Client: The target is a serine hydrolase domain-containing protein from Dinophyceae; the sequence may be one domain of it.
Target: MLTSQTCDTLCQDRPILEKQFDPTVDVESVEIPEKVALLRKRLEEEGPFDVLLGFSQGCIMIHYLVGHLRREGLPVPCNLLVFFEGMHIRDQRFVELFETPVKHPSIHIFGETSPYYAYAREGRCTTKRVEEYYENPLVLTHAEGHNFPAQPPRSTEIYTIVKEQILQLRADGATPPA
Starting binder: PPPVLVNLSYKIPAMPVDLEDDEEDPEDAAEAPLDNEEIDENDDSEEAIQKVLRRGRRILRRYLNPNRPQ

Predicted starting complex, target first:
């Protein structure tokens, strides 16, 4: 007798509240294509945007978006990607999206004392650091753990660099043709 | 000018943040020191997610606003 329990076991997409987050554990989620589609719709309806910005697990969703866009031959609809405490894609069905780096400007900001720093930058199943999903990444680090940096002078240095990149890229593309 | 799109969670849709919007939230002034408490990946309650979102939005408007000097 086959039961619904067997079907539930084959679906490895579990609520986060029922399971402690572990960046080293592979997952399979049926929701990834749907979440990508929702994000693309928001970009189409409310864009354009200067920056797509993520924090931690939110960075992974941006990776999924960018990887799917490249696979479809579509541009990323922003000037700059900014990732705070970025993490690897954990769904093995989608790691191939970044087999070659994506050519798009990106800044990757990490807390060196974060409990997740080693997982992001030392590779779990590959030799790749997460910022290597992108070509020519700019990497910045701070000492404030798993967080947005807030302590001067290092926080000021980081945000000055990010702001300068935003302004530079906006100026490069500021005026649409008449 | 285009806003920034912020994506902090799998559970909450990405949120646009207008960098040129002068802060309408008086809590930014009342919380002058940025909160540096580590963000807990195991707390995905709505309240915890909104806290991270407010922190990110504050940083974006305070430090990345192109109309403000550094």
């Amino acid at each position: 007798m086959l039961t619904s329990q067997t079907c539930d076991t084959l679906c490895q997409d579990r609520p986060i509240l029922e399971k402690q987050f572990d960046p080293t554990v592979d997952v399979e989620s049926v929701e990834i294509p749907e979440k990508v589609a929702l994000l693309r719709k928001r970009l189409e309806e409310e864009g354009p945007f200067d920056v797509l910005l993520g924090f931690s697990q939110g960075c992974i969703m941006i990776h999924y978006l960018v990887g799917h866009l490249r696979r479809e031959g579509l541009p990323v609809p922003c000037n700059l990607l900014v990732f705070f405490e970025g993490m690897h894609i954990r769904d093995q069905r989608f790691v191939e999206l970044f087999e070659t780096p994506v050519k798009h400007p990106s800044i990757h900001i990490f807390g060196e004392t974060s409990p997740y720093y080693a997982y992001a930058r030392e590779g779990r199943c590959t030799t790749k650091r997460v910022e290597e999903y992108y070509e020519n990444p700019l990497v910045l680090t701070h000492a404030e753990g798993h967080n947005f940096p807030a302590q001067p002078p290092r926080s000021t240095e980081i945000y000055t660099i990010v702001k300068e990149q935003i302004l530079q890229l906006r100026a490069d593309g500021a005026t649409p043709p008449a | 000018p285009p806003p920034v799109l912020v994506n902090l969670s799998y559970k909450i849709p990405a949120m646009p943040v207008d960098l040129e919007d002068d802060e309408e939230d008086p809590e930014d002034a009342a919380e002058a020191p940025l909160d540096n408490e580590e963000i807990d990946e195991n707390d995905d309650s709505e309240e915890a997610i909104q806290k991270v979102l407010r922190r990110g939005r504050r940083i974006l408007r305070r430090y990345l606003n192109p109309n403000r000097p550094q």
All structures here, and all effects on binding, are computed from a structure prediction model's scoring of the interface, and none is measured. The starting binder is the first template. What happens with P16K + N36G, one replacement in strand 2 and one in a loop?

Consultant: In the template, the binder's Pro16 only grazes the target's Arg42, Glu46 and Phe49, while Asn36 uses its backbone to hydrogen-bond the target's Asn147. With both replacements, predicted affinity rises, so this mutant becomes the template. Lys16 now hydrogen-bonds the backbone of Glu46 through its side chain and lies against Glu46 and Phe49. Gly36 keeps the backbone bond its predecessor had. A plausible reason is that lysine offers a long, polar reach that proline lacks, but the pose also shifts and the two replacements are not separated.

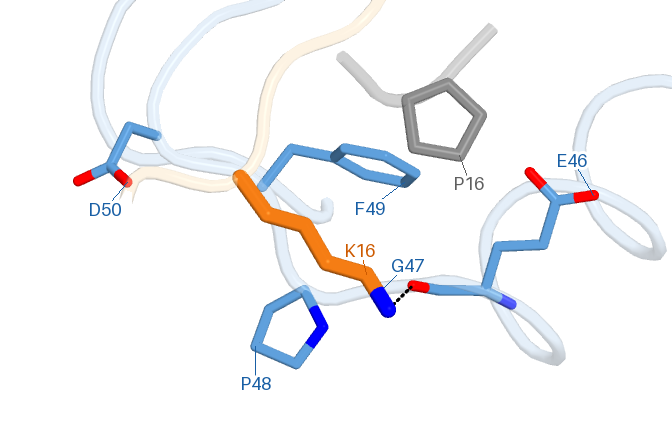
Close-up of P16K, with the old side chain in gray, the new one in orange and the target's Glu46, Gly47, Pro48, Phe49 and Asp50 in blue. The close-ups each come from a single predicted structure, whose polar contacts are dashed; the discussion ignores those that don't recur across predictions.

Client: Next, P3K + I39R. Both positions are in loops, at opposite ends of the contact area. What do they do?

Consultant: Pro3 rests on the target's Asp26, Val27 and Glu28. Ile39 sits against Phe55 and pairs backbone to backbone with His146. Predicted affinity falls for this mutant, and the template stays as it was. Lys3 does find partners: its side chain bonds to the backbone of Glu46 and packs on Phe49, and its backbone pairs with Asp50 and Val51. Arg39, however, is left with no lasting contact. Losing a greasy side chain beside Phe55 may be the larger cost, though the joint test cannot prove it.

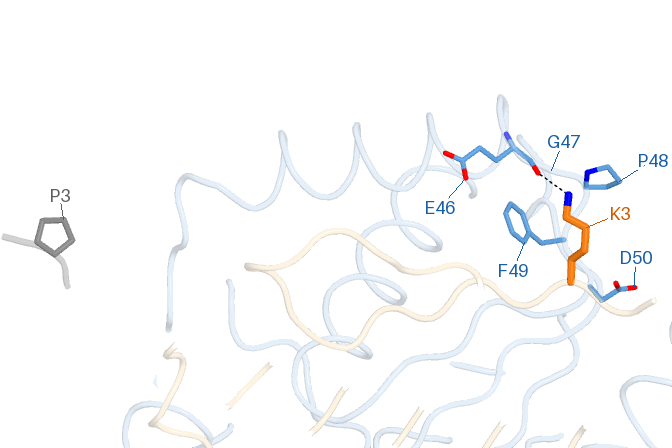
Close-up of P3K, with the target's Glu46, Gly47, Pro48, Phe49 and Asp50.

Client: Try the binder's second residue alone: P2G, near the start of the chain.

Consultant: Pro2 has no steady contact with the target in this template. The replacement leaves predicted affinity about level, and it is not carried forward. Gly2 gains a backbone hydrogen bond to the target's Asp50, and the neighboring Pro3 moves from Asp26, Val27 and Glu28 over to Phe49 and Asp50. Contacts lost on one side are probably offset by those gained on the other.

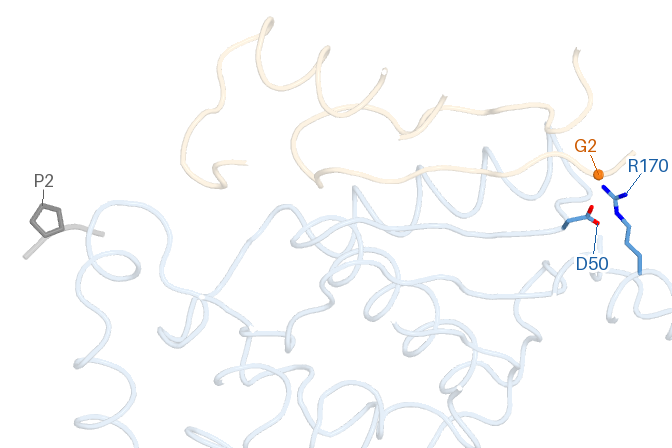
Close-up of P2G, with the target's Asp50 and Arg170.

Client: What about aromatic residues in two loops, with E41Y + Q70W?

Consultant: Glu41 is a busy residue. Its side chain hydrogen-bonds the target's Ser56, Gln57 and His146, and it also packs among Phe21, Met87, Tyr116 and His146. Gln70, the last residue, only brushes Lys163. This mutant's predicted affinity drops steeply, so the template is kept. Tyr41 retains just the packing on His146, and Trp70 brushes Lys163 much as glutamine did. The likeliest cause is the loss of a compact, charged side chain from a polar pocket, although the two replacements were made together.

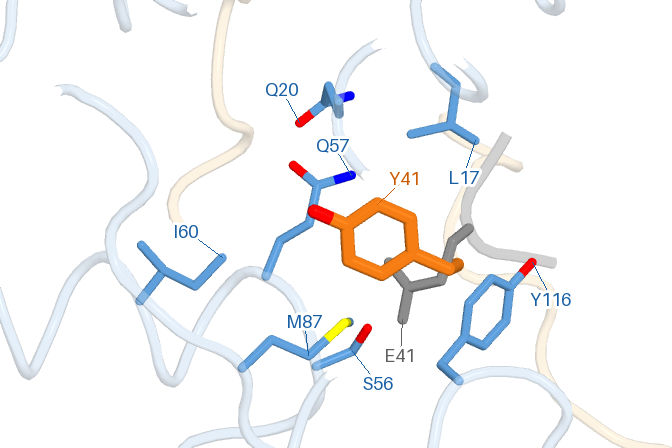
Close-up of E41Y, with the target's Leu17, Gln20, Ser56, Gln57, Ile60, Met87 and Tyr116.

Client: Then V4G + Y10F, which trims strand 1 and removes a hydroxyl from the loop after it?

Consultant: Val4 packs on the target's Val25 and pairs through its backbone with Asp26 and Glu28. Tyr10 leans on Lys35 and Met61. Predicted affinity hardly moves, and neither replacement is adopted. In a shifted pose, Gly4 pairs with Asp50 instead, and Phe10 pairs by its backbone with Phe55. One reading is that backbone pairing, which any residue but proline can supply in full, matters more at position 4 than the side chain.

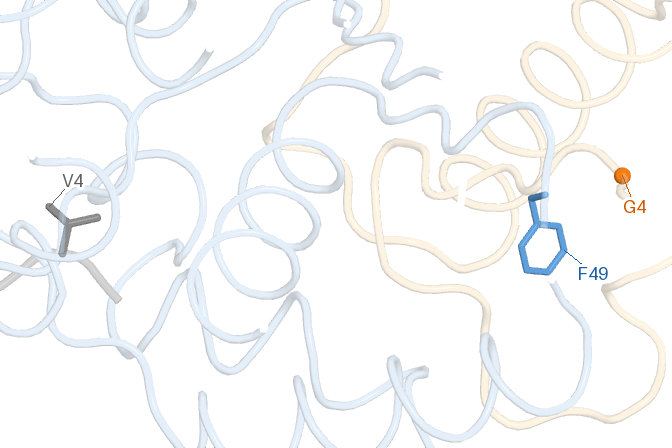
Close-up of V4G, with the target's Phe49.

Client: How does the template respond to I12G + D35E, a loop residue and one in helix 1?

Consultant: Ile12 packs on the target's Leu39 and Ile62 and gives a backbone hydrogen bond to Arg42. Asp35 lightly touches Asn147, Phe148 and Ala150. Predicted affinity falls, and the template stands. Gly12 merely skims Phe55, while Glu35 still has faint contact with Phe148 and Ala150. Glycine has no side chain to fill the greasy spot that isoleucine occupied, which probably accounts for much of the loss.

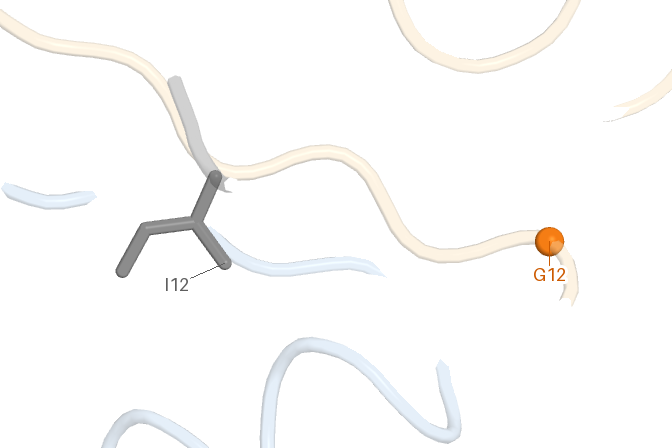
Close-up of I12G, with no target residue close enough to be drawn.

Client: Now a single replacement in helix 2: I59Y.

Consultant: Ile59 packs between the target's Phe148 and Tyr159. With tyrosine there, predicted affinity falls sharply, and the mutant is set aside. Tyr59 lies on Phe148 and Ala150 but loses Tyr159, and the whole pose shifts. Elsewhere, Glu20 gains a salt bridge to Arg170, which evidently does not make up the difference. Tyrosine is bulkier than isoleucine and carries a polar hydroxyl, so it may simply fit this spot poorly.

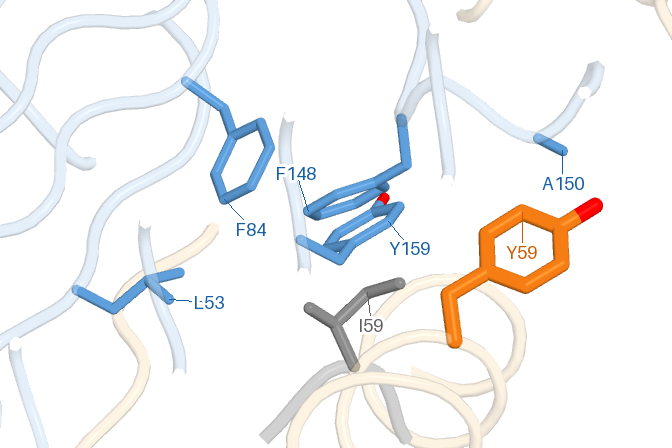
Close-up of I59Y, with the target's Leu53, Phe84, Phe148, Ala150 and Tyr159.

Client: Next comes a triple, N7L + Y10K + D25T: one residue in strand 1 and two in loops.

Consultant: Asn7 packs on the target's Val30 and hydrogen-bonds Lys35. Tyr10 packs on Lys35 and Met61, and Asp25 touches nothing steadily. Predicted affinity rises, and all three replacements join the template. Leu7 now packs on Leu53, Lys10 just grazes Gln57, Gly58 and Met61, and Thr25 remains free of the target. The pose shifts too: Ala14 gains a backbone bond to Arg42, and Tyr63 a hydrogen bond to Ser155. Leucine's greasy contact with Leu53 may help, but nothing here isolates it from the other two.

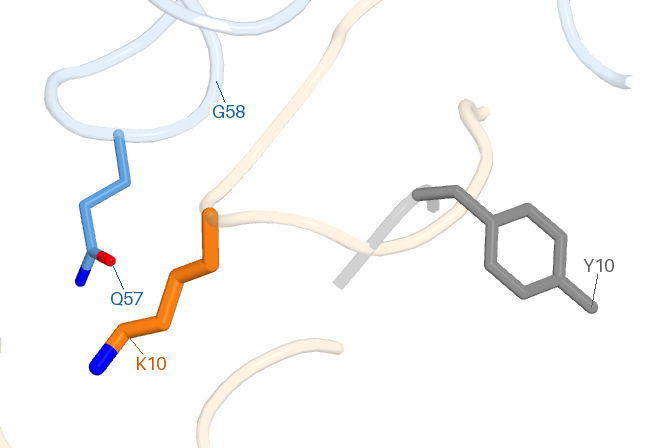
Close-up of Y10K, with the target's Gln57 and Gly58.

Client: Position 14 in strand 2 holds a small alanine. What does A14W do?

Consultant: Ala14 contributes that backbone hydrogen bond to the target's Arg42. Predicted affinity falls with tryptophan, so alanine stays. Trp14 packs on Leu39 and Arg42, yet the backbone bond disappears, as does the one between Tyr63 and Ser155. The large ring system probably disturbs its surroundings more than its new packing repays.

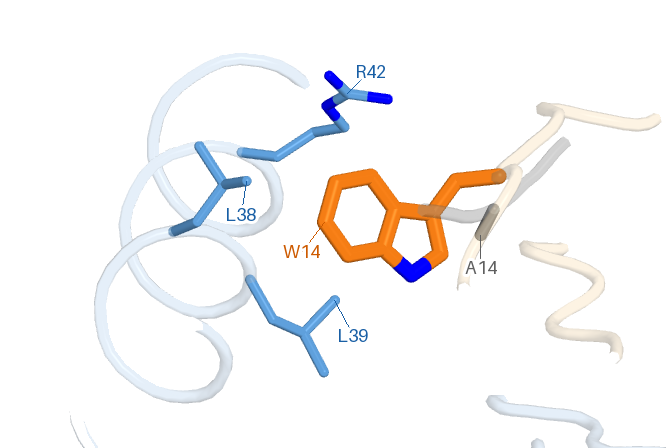
Close-up of A14W, with the target's Leu38, Leu39 and Arg42.

Client: And N42D + D44N + N65E, which shuffles charge among three loop positions?

Consultant: Asn42 packs on the target's Leu17. Asp44 has no steady contact, and Asn65 bonds to Lys163 through its backbone. Predicted affinity falls, and none of the three is kept. Asp42 only skims Gln20 and Tyr116, Asn44 is still without a partner, and Glu65 preserves the bond to Lys163. Arg68, nearby, loses its own backbone bond to Lys163. These modest changes do not say which replacement is to blame.

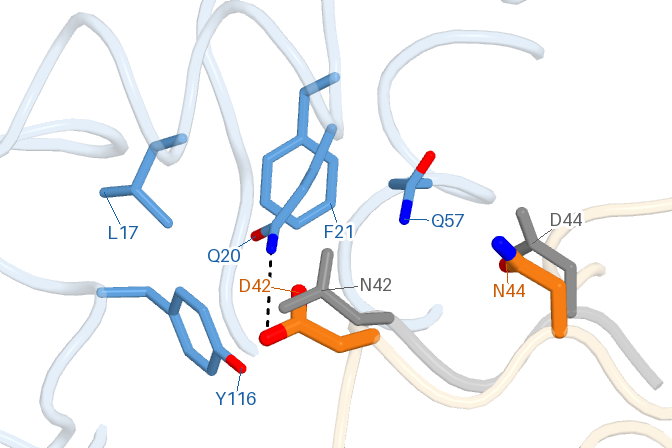
Close-up of N42D and D44N, with the target's Leu17, Gln20, Phe21, Gln57 and Tyr116.

Client: Consider a subtle one in strand 1: V6L, which adds a single carbon.

Consultant: Val6 packs on the target's Phe49 and Leu52 while its backbone pairs with Val51 and Leu53. Predicted affinity rises, and leucine enters the template. Leu6 makes the same set of contacts as valine did. Around it, Val4 gains backbone pairing with Val51, and Leu5 packs on Leu53. The slightly larger side chain probably fills the greasy patch more fully.

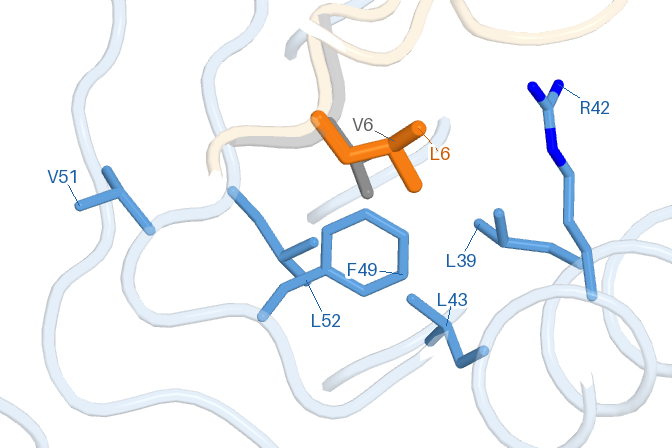
Close-up of V6L, with the target's Leu39, Arg42, Leu43, Phe49, Val51 and Leu52.

Client: Back to position 14, this time with a small polar residue: A14S.

Consultant: Ala14 still offers its backbone hydrogen bond to the target's Arg42. Even with so small a replacement, predicted affinity falls, and the template is unchanged. Ser14 keeps the backbone bond and adds a side-chain hydrogen bond to Arg42. The contacts therefore give no explanation; an extra hydrogen bond in the model need not mean tighter predicted binding.

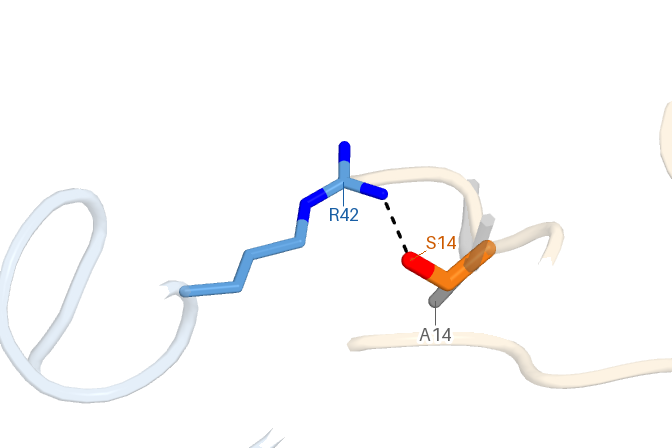
Close-up of A14S, with the target's Arg42.

Client: What if strand 1 becomes more polar and a loop more greasy, with L6N + E38F?

Consultant: Leu6 has the packing on the target's Phe49 and Leu52 and the pairing with Val51 and Leu53. Glu38 packs on Gly145, and its side chain bonds to the backbone of His146. Predicted affinity plunges, and the template survives intact. Asn6 has no steady contact at all, its backbone pairing included. Phe38 does pack on Pro115, Tyr116 and His146. A polar side chain is a poor match for the greasy patch under position 6, which probably hurts most, but the pose shifts and E38F may share the blame.

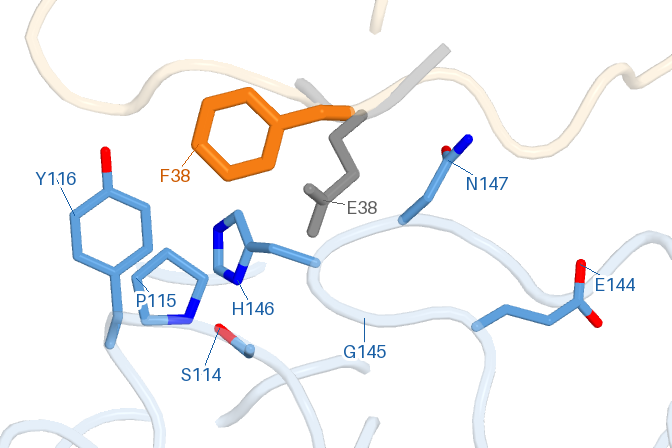
Close-up of E38F, with the target's Ser114, Pro115, Tyr116, Glu144, Gly145, His146 and Asn147.

Client: P2G comes up again on the newer template, now as P2G + E27Q, with the second replacement in helix 1.

Consultant: Pro2 barely reaches the target's Asp50 and Arg170, and Glu27 touches nothing steadily. Predicted affinity rises, and both replacements are carried forward. Neither new residue changes its own contacts: Gly2 still grazes the same pair and Gln27 is still free. The gains lie elsewhere, where Lys16 bonds to the backbone of Glu46, Glu41 to the backbone of Gln57, and Tyr63 packs on Ala150. The cause is therefore indirect at best, and unassigned between the two.

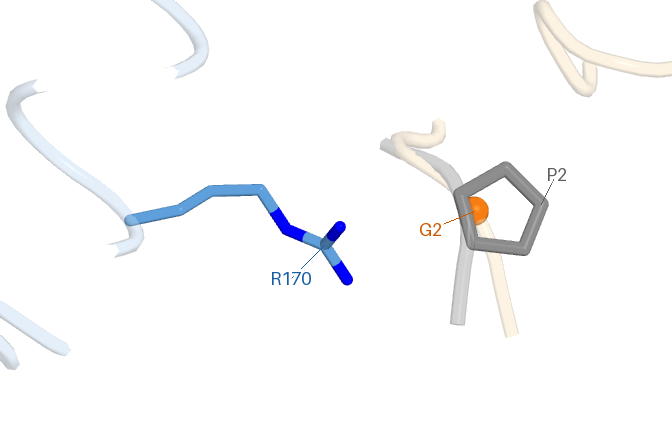
Close-up of P2G, with the target's Arg170.

Client: Now V4T + D28E + E37V, spread over strand 1, helix 1 and a loop.

Consultant: Val4 packs on the target's Phe49 and makes backbone bonds with Asp50 and Val51. Asp28 has no steady contact, and Glu37 bonds to Asn147 through its backbone. Predicted affinity is essentially unchanged, so the template remains. Thr4 loses Phe49 but keeps the backbone bonds, Glu28 still touches nothing, and Val37 holds on to Asn147. The surviving backbone bonds may be why so little changes.

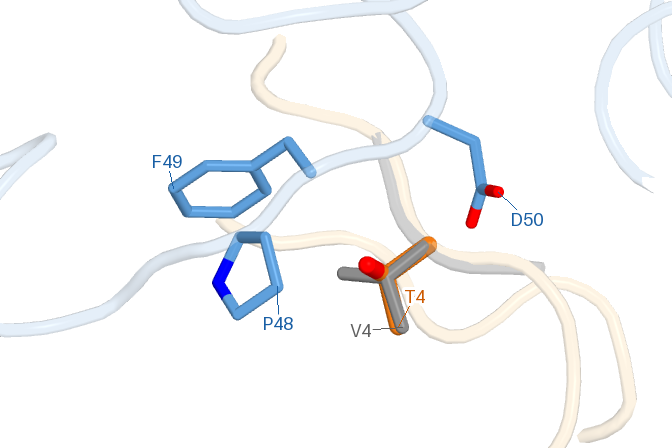
Close-up of V4T, with the target's Pro48, Phe49 and Asp50.

Client: And L60T, a single replacement in helix 2?

Consultant: Leu60 packs on the target's Leu53 and Phe84. Predicted affinity falls steeply with threonine, and leucine is retained. Thr60 hardly reaches Leu53 and misses Phe84. Ile39 also loses its packing on His146 and Asn147. A shorter, more polar side chain probably leaves this greasy site underfilled.

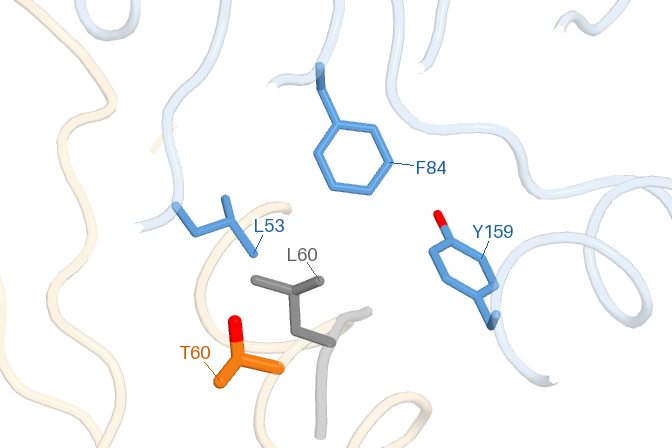
Close-up of L60T, with the target's Leu53, Phe84 and Tyr159.

Client: Which design is best overall, and how does it compare with the start?

Consultant: It is the template that took in P2G + E27Q, which also carries P16K, N36G, N7L, Y10K, D25T and V6L. Its predicted affinity is far higher than that of the starting binder.
Best design: PGPVLLLLSKKIPAMKVDLEDDEETPQDAAEAPLDGEEIDENDDSEEAIQKVLRRGRRILRRYLNPNRPQ

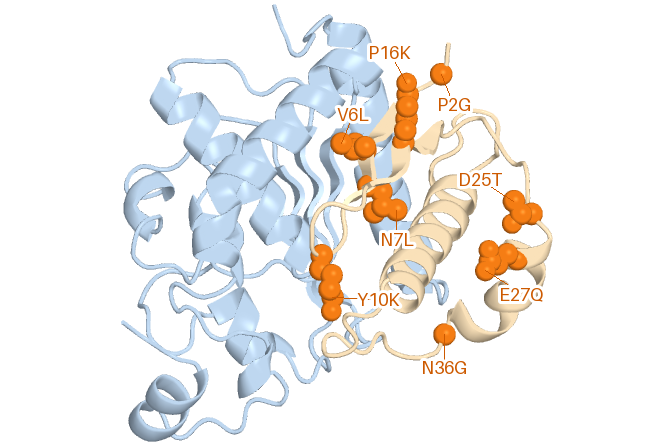
The whole final complex, with the target in pale blue, the binder in pale orange and the side chains that differ from the start as orange spheres.

Client: So what does this target want from a binder?

Consultant: The predictions favor three things.

First, a greasy strand along the target's Phe49 to Phe55. Leucine at position 6 is the clearest gain, and asparagine there went with a steep loss. Position 4 is forgiving: glycine and threonine, each tested alongside other replacements, changed little while backbone bonds remained.

Second, well-fitted aliphatic side chains in helix 2. Ile59 belongs against Phe148 and Tyr159, and Leu60 against Leu53 and Phe84; tyrosine at 59 and threonine at 60 were each costly on their own. Ile12 and Ile39 look worth keeping too, though they were only changed in company.

Third, an acid at position 41, among the target's Ser56, Gln57 and His146. Tyrosine there came with a sharp fall, with Q70W as a possible accomplice. Lys16, reaching the backbone of Glu46, looks useful, but it arrived with N36G.

Avoid polar residues in the greasy sites and bulky aromatics where the fit is close. Leave Ala14 alone, since both tryptophan and serine lowered predicted affinity. Finally, don't judge a replacement by its new contacts alone: Ser14 gained a bond and lost ground, while G2 and Q27 came with a gain without adding any contact of their own.